An arginine on a strand of the competence protein ComG from Halobacillus lies where both chains of an antibody Fv meet this target. Every structure and effect described here is a prediction, and none rests on a binding measurement.

Target sequence: MLILCLTPIHQSTYESVMETHVIEQFKEDVFLIQHLSMNDHAYHSLRFNADQGYYSIYDSLHRKTIVKTTLPEGWKIEMLTLPHVVYFNQQGTIRKAGTMRLSTRDVTYKITFPFGTSRMRIEEL

Starting antibody: VH: EVQLVQSGAEVKKPGSSVKVSCKASGGSISNDAISWVRQAPGQGLEWMGVIVPIFGITDYAQKFQGRVTITADESTSTAYMELSSLRSEDTAVYYCAREPLIDYDDDPIYWGQGTLVTVSS VL: NFMLTQPHSVSESPGKTVTISCTRSSGDIEKYDVQWYQQRPGSAPTTVIYRNYERPSGVPDRFSGSIDSSSNSASLTISGLKTEDEADYYCQSYAESGLQMVFGGGTKLTVL

Co-folded model of the target and the binder:
């Protein structure tokens, strides 16, 4: 059937667009928590749940989840050296540096939060 | 692992005061919200108040305002709840509940074992 | 001043699934995290779900939490019910300040 021949092409294009959206959403969420952390008294954390495939931003003063971002089916989160609970200081710099991965079955993104800078690095492996 | 160990059961007369302790193992309570919650026999859970040392905050339920005092000794990792002018309706199990607000281990709320306070003439 | 309303009791057979609701009377349920506690007779409460969805170490994955903004409610779902799940269950959220805990009235779960 011609439908079967076209399905893999549409699936591959869809997956590429989804990969871009997932990575851009992650950058936006990291940017958001960095800005929230520049406020003095409220502690915000970026929290990764690898087993259930989501991450969130938590406001400790108001005890509420501000953002929950669920990865599409087939995506995996792997914490390497980065703790699964992440804090930034008032300069937007990570408090405990480390690395993690976001991956599909076709592509892996290594994400590095270096000590001493507010810039995270994303490398497609 | 965090454990909360509370002081033992007490029998009190109406009009007196009780002070219940709650000692946390495994680190400082400075970054925690420590709430006190009571449960009268056969009843639900009732929040009394909270101390949050890192924010310099205490807060009390209106029902207990003026009768309850919650304090913390950070050097011993111990929180205290004192309830004055006791009445028979204050007979309950008193719990401390610890919520870490700054926590790299992503801990849940932990509860003490409870302290039975009986107010009887 | 708001209430969290739970059913007074629920019952279900072993191996089945039960859902316990927790409806917030005012303010948005999604603005403040919901915890779920299990309490057996004579024992202190223990956390089975925190921050809406999180399961503490040692709690089986058959326990799950959810939020429904349209009904302004949270739910605890227990699948594959076992007789040891028989207990009282309380939901808990926060007042506007984030300091005051507010508890639901509790739900007695009976496993028949």
């Amino acid at each position: 059937m011609l439908i079967l021949c076209l399905t893999p092409i549409h699936q591959s294009t869809y997956e590429s667009v989804m990969e871009t959206h997932v990575i851009e959403q992650f950058k936006e969420d990291v940017f958001l928590i960095q800005h929230l952390s520049m406020n003095d008294h409220a502690y915000h954390s970026l929290r990764f749940n690898a087993d259930q495939g989501y991450y969130s931003i938590y406001d400790s003063l108001h005890r509420k989840t501000i953002v929950k971002t669920t990865l599409p089916e087939g995506w995996k989160i792997e914490m390497l050296t980065l703790p699964h609970v992440v804090y930034f200081n008032q300069q937007g710099t990570i408090r405990k540096a480390g690395t993690m991965r976001l991956s599909t079955r076709d592509v892996t993104y290594k994400i590095t939060f270096p000590f001493g800078t507010s810039r995270m690095r994303i490398e497609e492996l | 692992e965090v454990q909360l160990v509370q002081s033992g059961a007490e029998v009190k007369k109406p009009g007196s005061s009780v002070k219940v302790s709650c000692k946390a193992s495994g680190g400082s309570i400075s970054n925690d919200a420590i709430s006190w919650v009571r449960q009268a026999p056969g009843q639900g859970l009732e929040w009394m108040g909270v101390i949050v040392p890192i924010f310099g905050i205490t807060d009390y339920a209106q029902k207990f305002q003026g009768r309850v005092t919650i304090t913390a000794d950070e050097s011993t990792s111990t929180a205290y709840m004192e309830l004055s002018s006791l009445r028979s309706e204050d007979t309950a199990v008193y719990y401390c509940a610890r919520e870490p607000l700054i926590d790299y281990d992503d801990d849940p709320i932990y509860w003490g074992q409870g302290t039975l306070v009986t107010v009887s003439s | 001043n708001f209430m969290l309303t739970q059913p007074h009791s629920v019952s279900e057979s072993p191996g089945k699934t039960v859902t316990i609701s927790c409806t917030r009377s005012s303010g948005d349920i999604e603005k403040y995290d919901v915890q779920w506690y299990q309490q057996r007779p004579g024992s202190a409460p223990t956390t089975v779900i925190y921050r809406n969805y999180e399961r503490p170490s040692g709690v089986p994955d058959r326990f799950s939490g959810s939020i429904d903004s349209s009904s302004n409610s949270a739910s605890l779902t227990i699948s594959g019910l076992k007789t040891e799940d028989e207990a009282d269950y309380y939901c808990q959220s926060y007042a506007e300040s984030g300091l005051q805990m507010v508890f639901g009235g509790g739900t007695k779960l009976t496993v028949l």

Numbering runs sequentially along each chain rather than by an antibody scheme. Antibody residues are marked HC (heavy chain) or LC (light chain), and unmarked residues are the target's. At the start, that arginine, R63, forms a salt bridge with HC E99 and touches LC D33 and LC Y94, while CDR-H3 stretches across Y43, Y87 and H84. Each mutant is built on and compared with the baseline, the best design so far.

What does HC A33E do? It scores level with the baseline and is set aside. The CDR-H1 alanine only grazes R63, whereas glutamate forms a salt bridge with it. LC D33 meanwhile loses its hold on R63, so gain and loss may cancel.

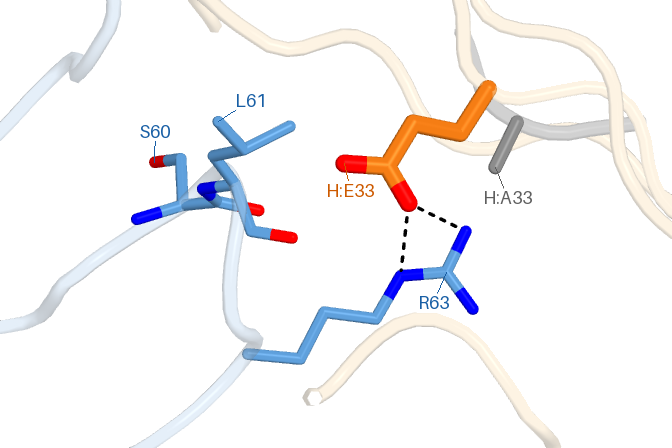
HC A33E beside S60, L61 and R63, with the old side chain gray, the new one orange and target residues blue. Throughout, dashed lines are the polar contacts of just the one model drawn; some don't hold up in repeat predictions, and the text doesn't count them.

How does HC Y104F fare? The score hardly moves, so tyrosine stays. Both rings lie against Y87 and K96 from CDR-H3, and phenylalanine also reaches R95, though HC D106 loses its salt bridge to R47. The hydroxyl appears dispensable.

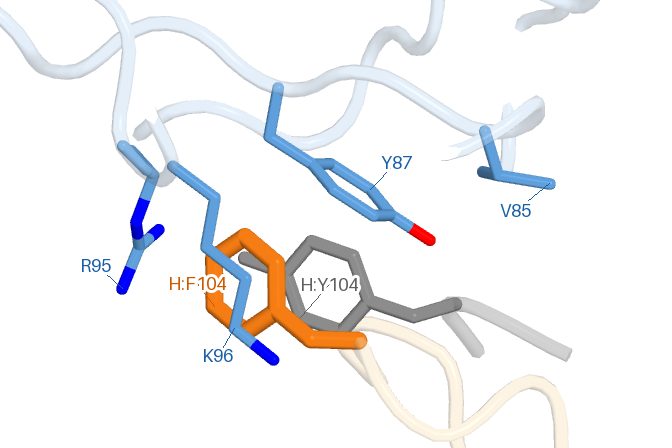
HC Y104F with V85, Y87, R95 and K96.

What comes of HC D106E + LC K31V? This mutant is superior by the score and becomes the baseline. In CDR-H3, the longer acid stays against H84 and V85 and trades a salt bridge with R47 for a hydrogen bond to H84. In CDR-L1, lysine merely brushes K64, while valine makes a backbone-to-backbone hydrogen bond with T65. Removing a positive charge near this basic strand may help, but neither change is tested alone.

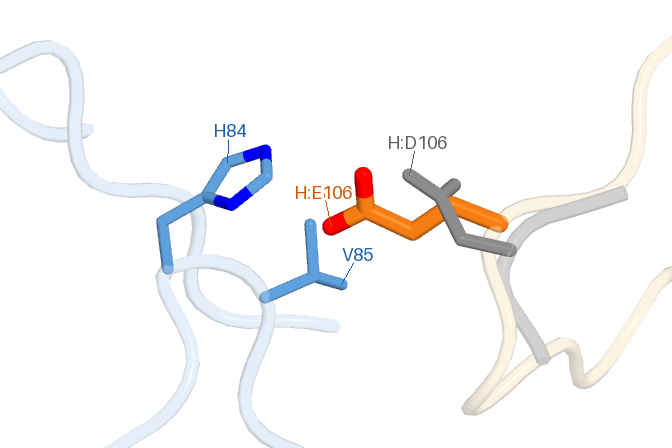
HC D106E near H84 and V85, with the old binder laid onto the new pose.

What happens with LC Y94D? It scores far below the baseline and is dropped. The CDR-L3 tyrosine rests against R63; aspartate keeps that contact and adds a salt bridge, while LC D33 loses its hydrogen bond to Y58. The new charge pair probably cannot repay the loss of a large ring and the cost of stripping water from a carboxylate.

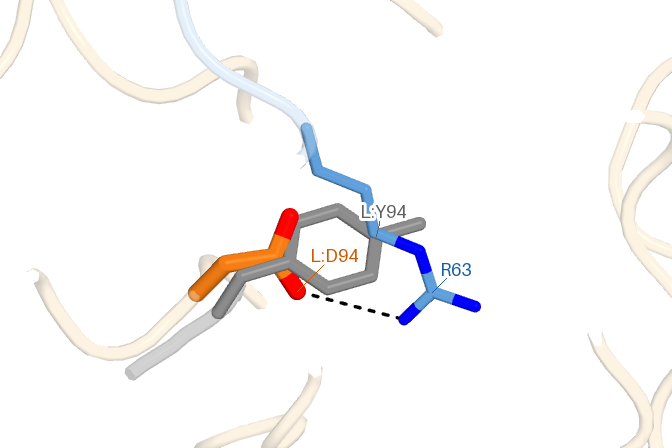
LC Y94D next to R63.

And HC E99D + LC E54S? The pair is predicted to be severely damaging, and neither change is kept. The shorter CDR-H3 acid retains the salt bridge to R63 and adds a backbone hydrogen bond. In CDR-L2, glutamate's hydrogen bond to H84 disappears, and serine finds no lasting partner. Either change, or both, could be responsible.

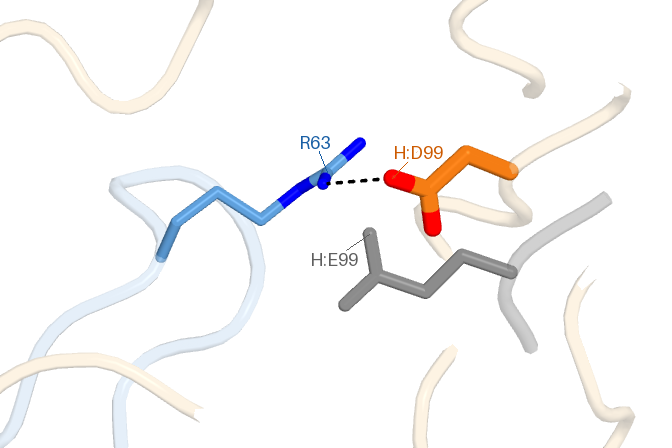
HC E99D alongside R63.

Where does HC A33D land? It is inferior by the score, so alanine remains. Like glutamate here, aspartate turns a glancing contact with R63 into a salt bridge, yet neither acid helps. With HC E99 already paired to R63, another charge may offer little, and the shorter side chain may be harder to accommodate.

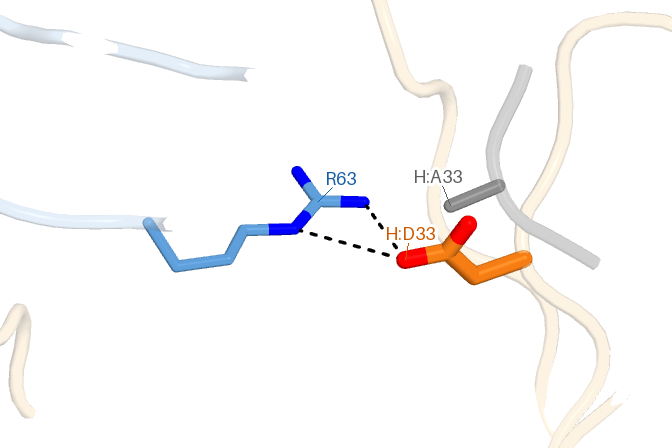
HC A33D shown with R63.

What is the effect of LC E30L? It is predicted to be tolerated, with no gain, and the baseline stands. The CDR-L1 glutamate forms a salt bridge with K68, whereas leucine only skims T65 and K68. That bridge seems to contribute little, as is common for charge pairs open to water.

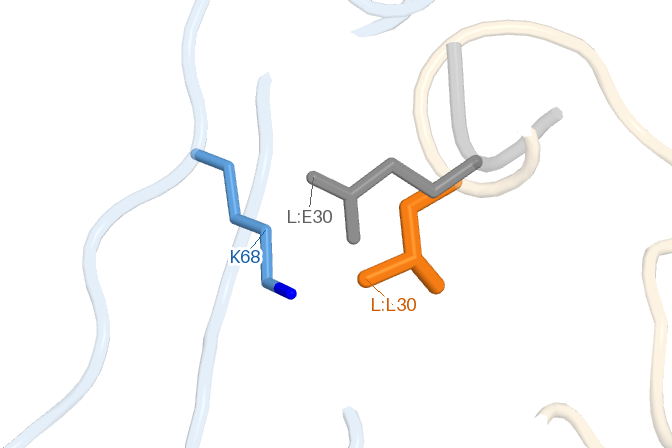
LC E30L near K68.

How does HC D103E compare? It scores about even and is not adopted. This CDR-H3 aspartate makes a backbone hydrogen bond to Y87. In a shifted pose, glutamate hydrogen-bonds to the A42 backbone and to S45, pairs with R47, and touches Y43, H44, S60 and Y87. Contacts elsewhere with H41, V85 and Y58 lapse, perhaps offsetting the richer local network.

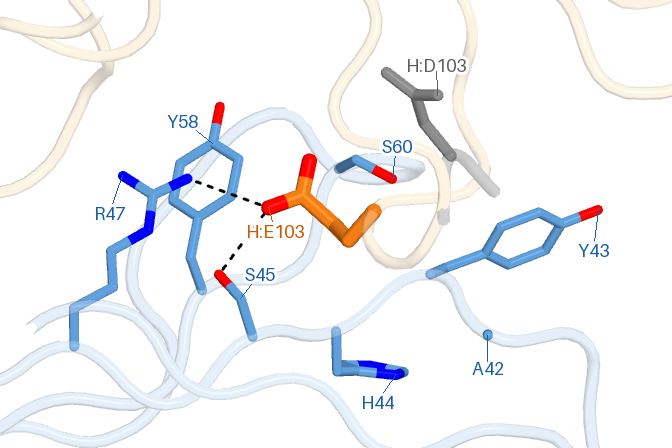
HC D103E among A42, Y43, S45, R47 and S60, with the old binder laid onto the new pose.

What about LC L99K? It scores above the baseline and is carried forward. Leucine and lysine make the same backbone hydrogen bond from CDR-L3 to R63, so the local contacts do not explain the result. The effect may be indirect, since HC N31 and HC L101 both gain contact with Y43.

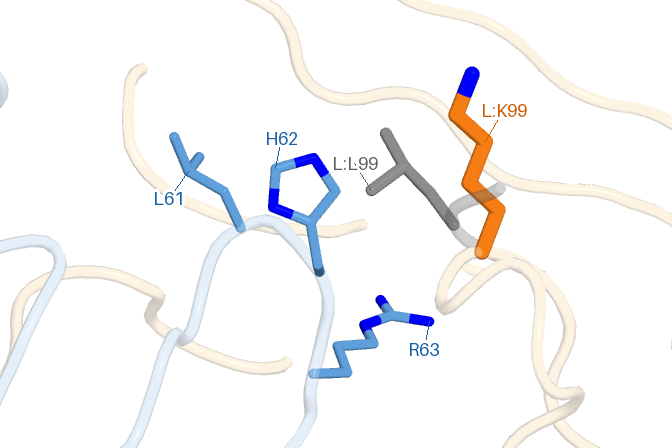
LC L99K beside L61, H62 and R63.

What follows from HC L101Y + LC E30R? The mutant is far inferior by the score and is discarded. Beforehand, the CDR-H3 leucine lies against Y43 and makes a backbone hydrogen bond to S60, while LC E30 pairs with K68. Afterwards the antibody cannot be placed reliably, so the new contacts are unknown. Tyrosine might crowd its site, or arginine might repel K68. Losing the salt bridge alone is an unlikely cause, given LC E30L.

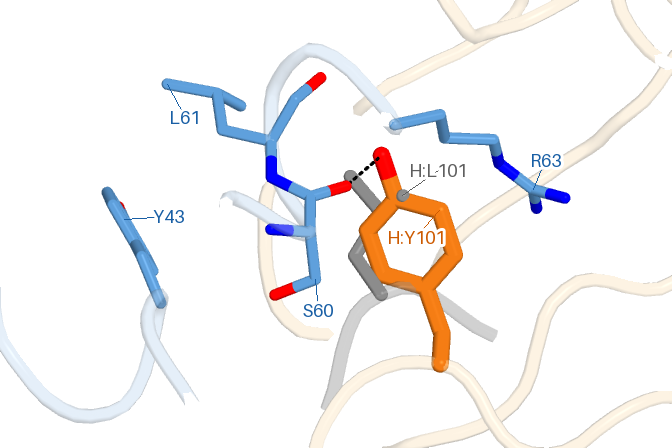
HC L101Y with Y43, S60, L61 and R63.

How does LC G98I turn out? It is predicted to be advantageous and joins the baseline. The CDR-L3 glycine lightly touches H62 and R63, and isoleucine has no persistent target contact. The pose shifts, however: HC V52 meets L61, and HC F55 moves from L61 to H41 and A42, while hydrogen bonds to Y43 and S60 are lost. Replacing flexible glycine with a branched residue may reshape the loop and favor this seating.

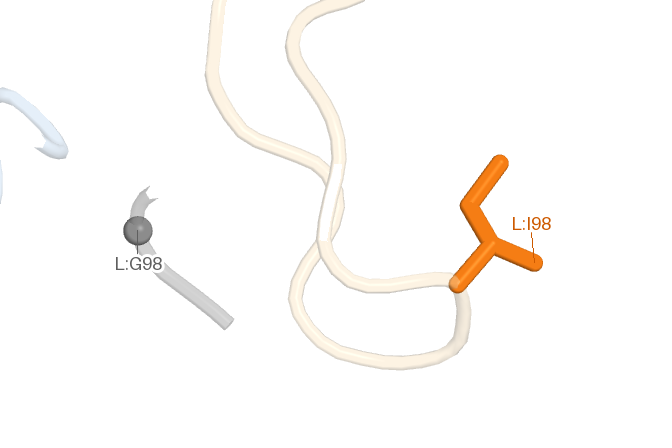
LC G98I, with the old binder laid onto the new pose and no target residue close enough to draw.

What does HC V50L bring? It scores much like the baseline, and valine is retained. Leucine extends from CDR-H2 to settle against L61, which valine scarcely reaches. HC V52 loses its own contact with L61, so one hydrophobic partner seems simply to replace another.

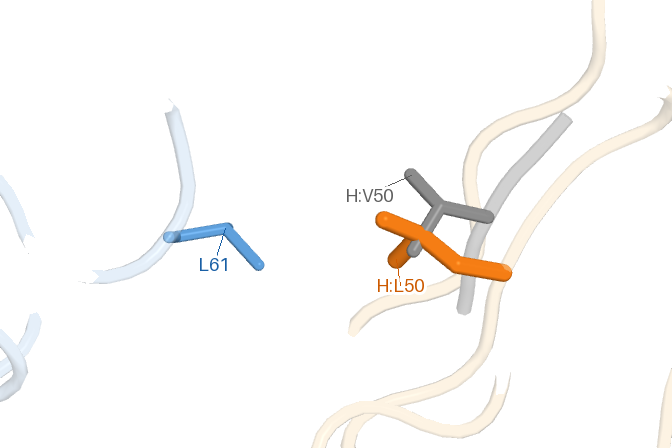
HC V50L next to L61.

What is the result of HC Y104R? It is predicted to be neutral and is left behind. Tyrosine leans on P83, Y87 and K96, while arginine holds on to nothing consistently. Neighboring HC D105 gains a salt bridge with R47, which may compensate.

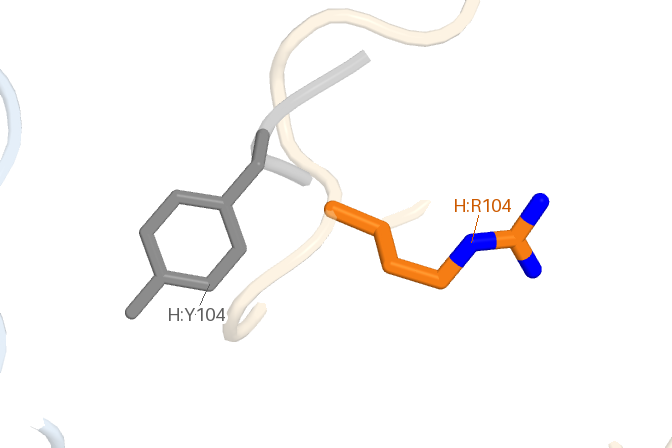
HC Y104R, with the old binder laid onto the new pose and no target residue within drawing range.

How does LC D33E perform? It scores below the baseline, so aspartate stays. Both CDR-L1 acids hydrogen-bond to Y58 and the R63 backbone and lie against those residues. Elsewhere, LC R51 parts from Y58, HC I109 from R63 and HC Y104 from Y87. The extra methylene may preserve local bonds at the expense of the surrounding fit.

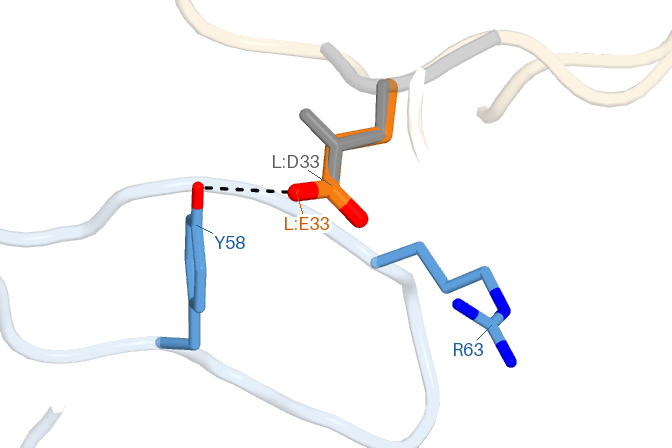
LC D33E with Y58 and R63.

And HC Y104D? It is tolerated by the prediction but does not displace the baseline. Aspartate gives up the ring's contacts with P83, Y87 and K96, and HC D105 takes over the R47 salt bridge from HC E106. Since phenylalanine, arginine and aspartate all score like tyrosine, the position appears permissive.

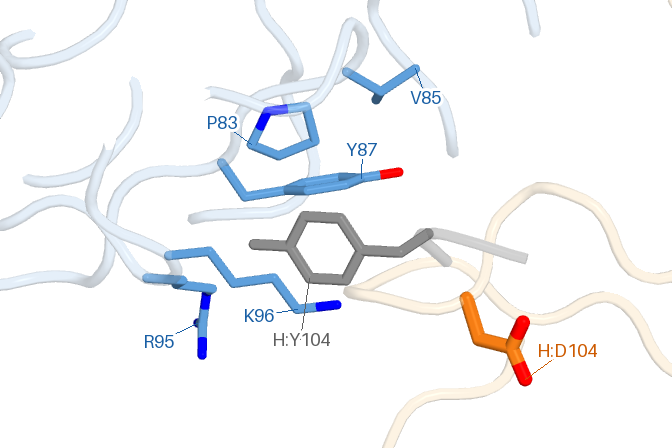
HC Y104D near P83, Y87, R95 and K96.

What happens with HC Y104D + LC E96D? The score is essentially unchanged, and neither change is taken up. The tyrosine's contacts vanish again, while HC D105 engages R47 and Y87. In CDR-L3, aspartate keeps glutamate's salt bridge with K64, suggesting that either length serves there.

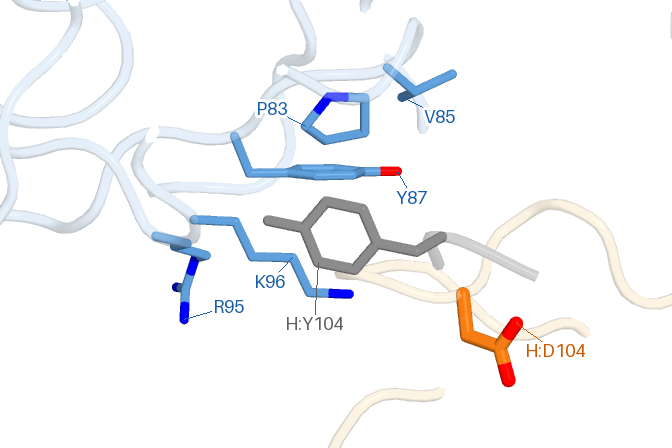
HC Y104D in the paired mutant, with P83, V85, Y87, R95 and K96.

Which design is best overall? It carries HC D106E + LC K31V + LC G98I + LC L99K, scores far above the start, and has a confidently predicted interface.

Final antibody: VH: EVQLVQSGAEVKKPGSSVKVSCKASGGSISNDAISWVRQAPGQGLEWMGVIVPIFGITDYAQKFQGRVTITADESTSTAYMELSSLRSEDTAVYYCAREPLIDYDEDPIYWGQGTLVTVSS VL: NFMLTQPHSVSESPGKTVTISCTRSSGDIEVYDVQWYQQRPGSAPTTVIYRNYERPSGVPDRFSGSIDSSSNSASLTISGLKTEDEADYYCQSYAESIKQMVFGGGTKLTVL

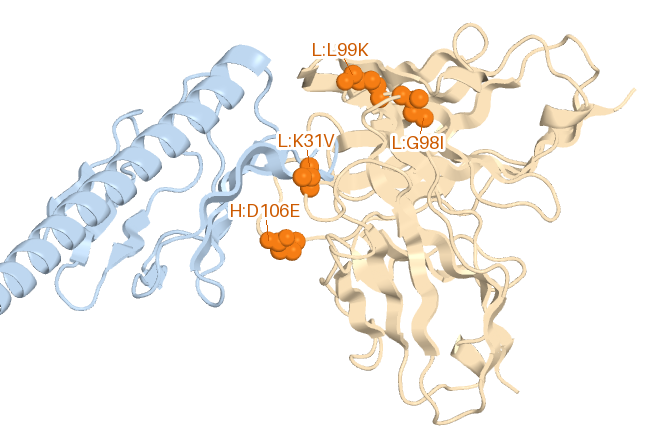
The whole final complex, with the target pale blue, the binder pale orange and side chains that differ from the start as orange spheres.

What, then, does this target want from a binder? The predictions favor surrounding R63 with mixed chemistry: glutamate at HC 99, hydrogen bonds from LC D33 and LC Q35, and nonpolar support from HC I109 and LC M101, with the LC Y94 ring against neighboring H62. They favor hydrophobic side chains at HC 52, 55, 57 and 101 over the patch around H41, Y43 and L61, and HC I102 against Y87. Acids at HC 106 and LC 96 meet R47 and K64, and LC V31 pairs its backbone with T65. Isoleucine at LC 98 and lysine at LC 99 are favored too, probably indirectly, while HC 104 accepts varied side chains.

The predictions argue against adding acids around R63, which is neutral at best, and against lengthening LC D33. They also disfavor HC E99D + LC E54S and HC L101Y + LC E30R, though only as pairs. On this target, a new modelled salt bridge is a poor guide unless the fit around it survives.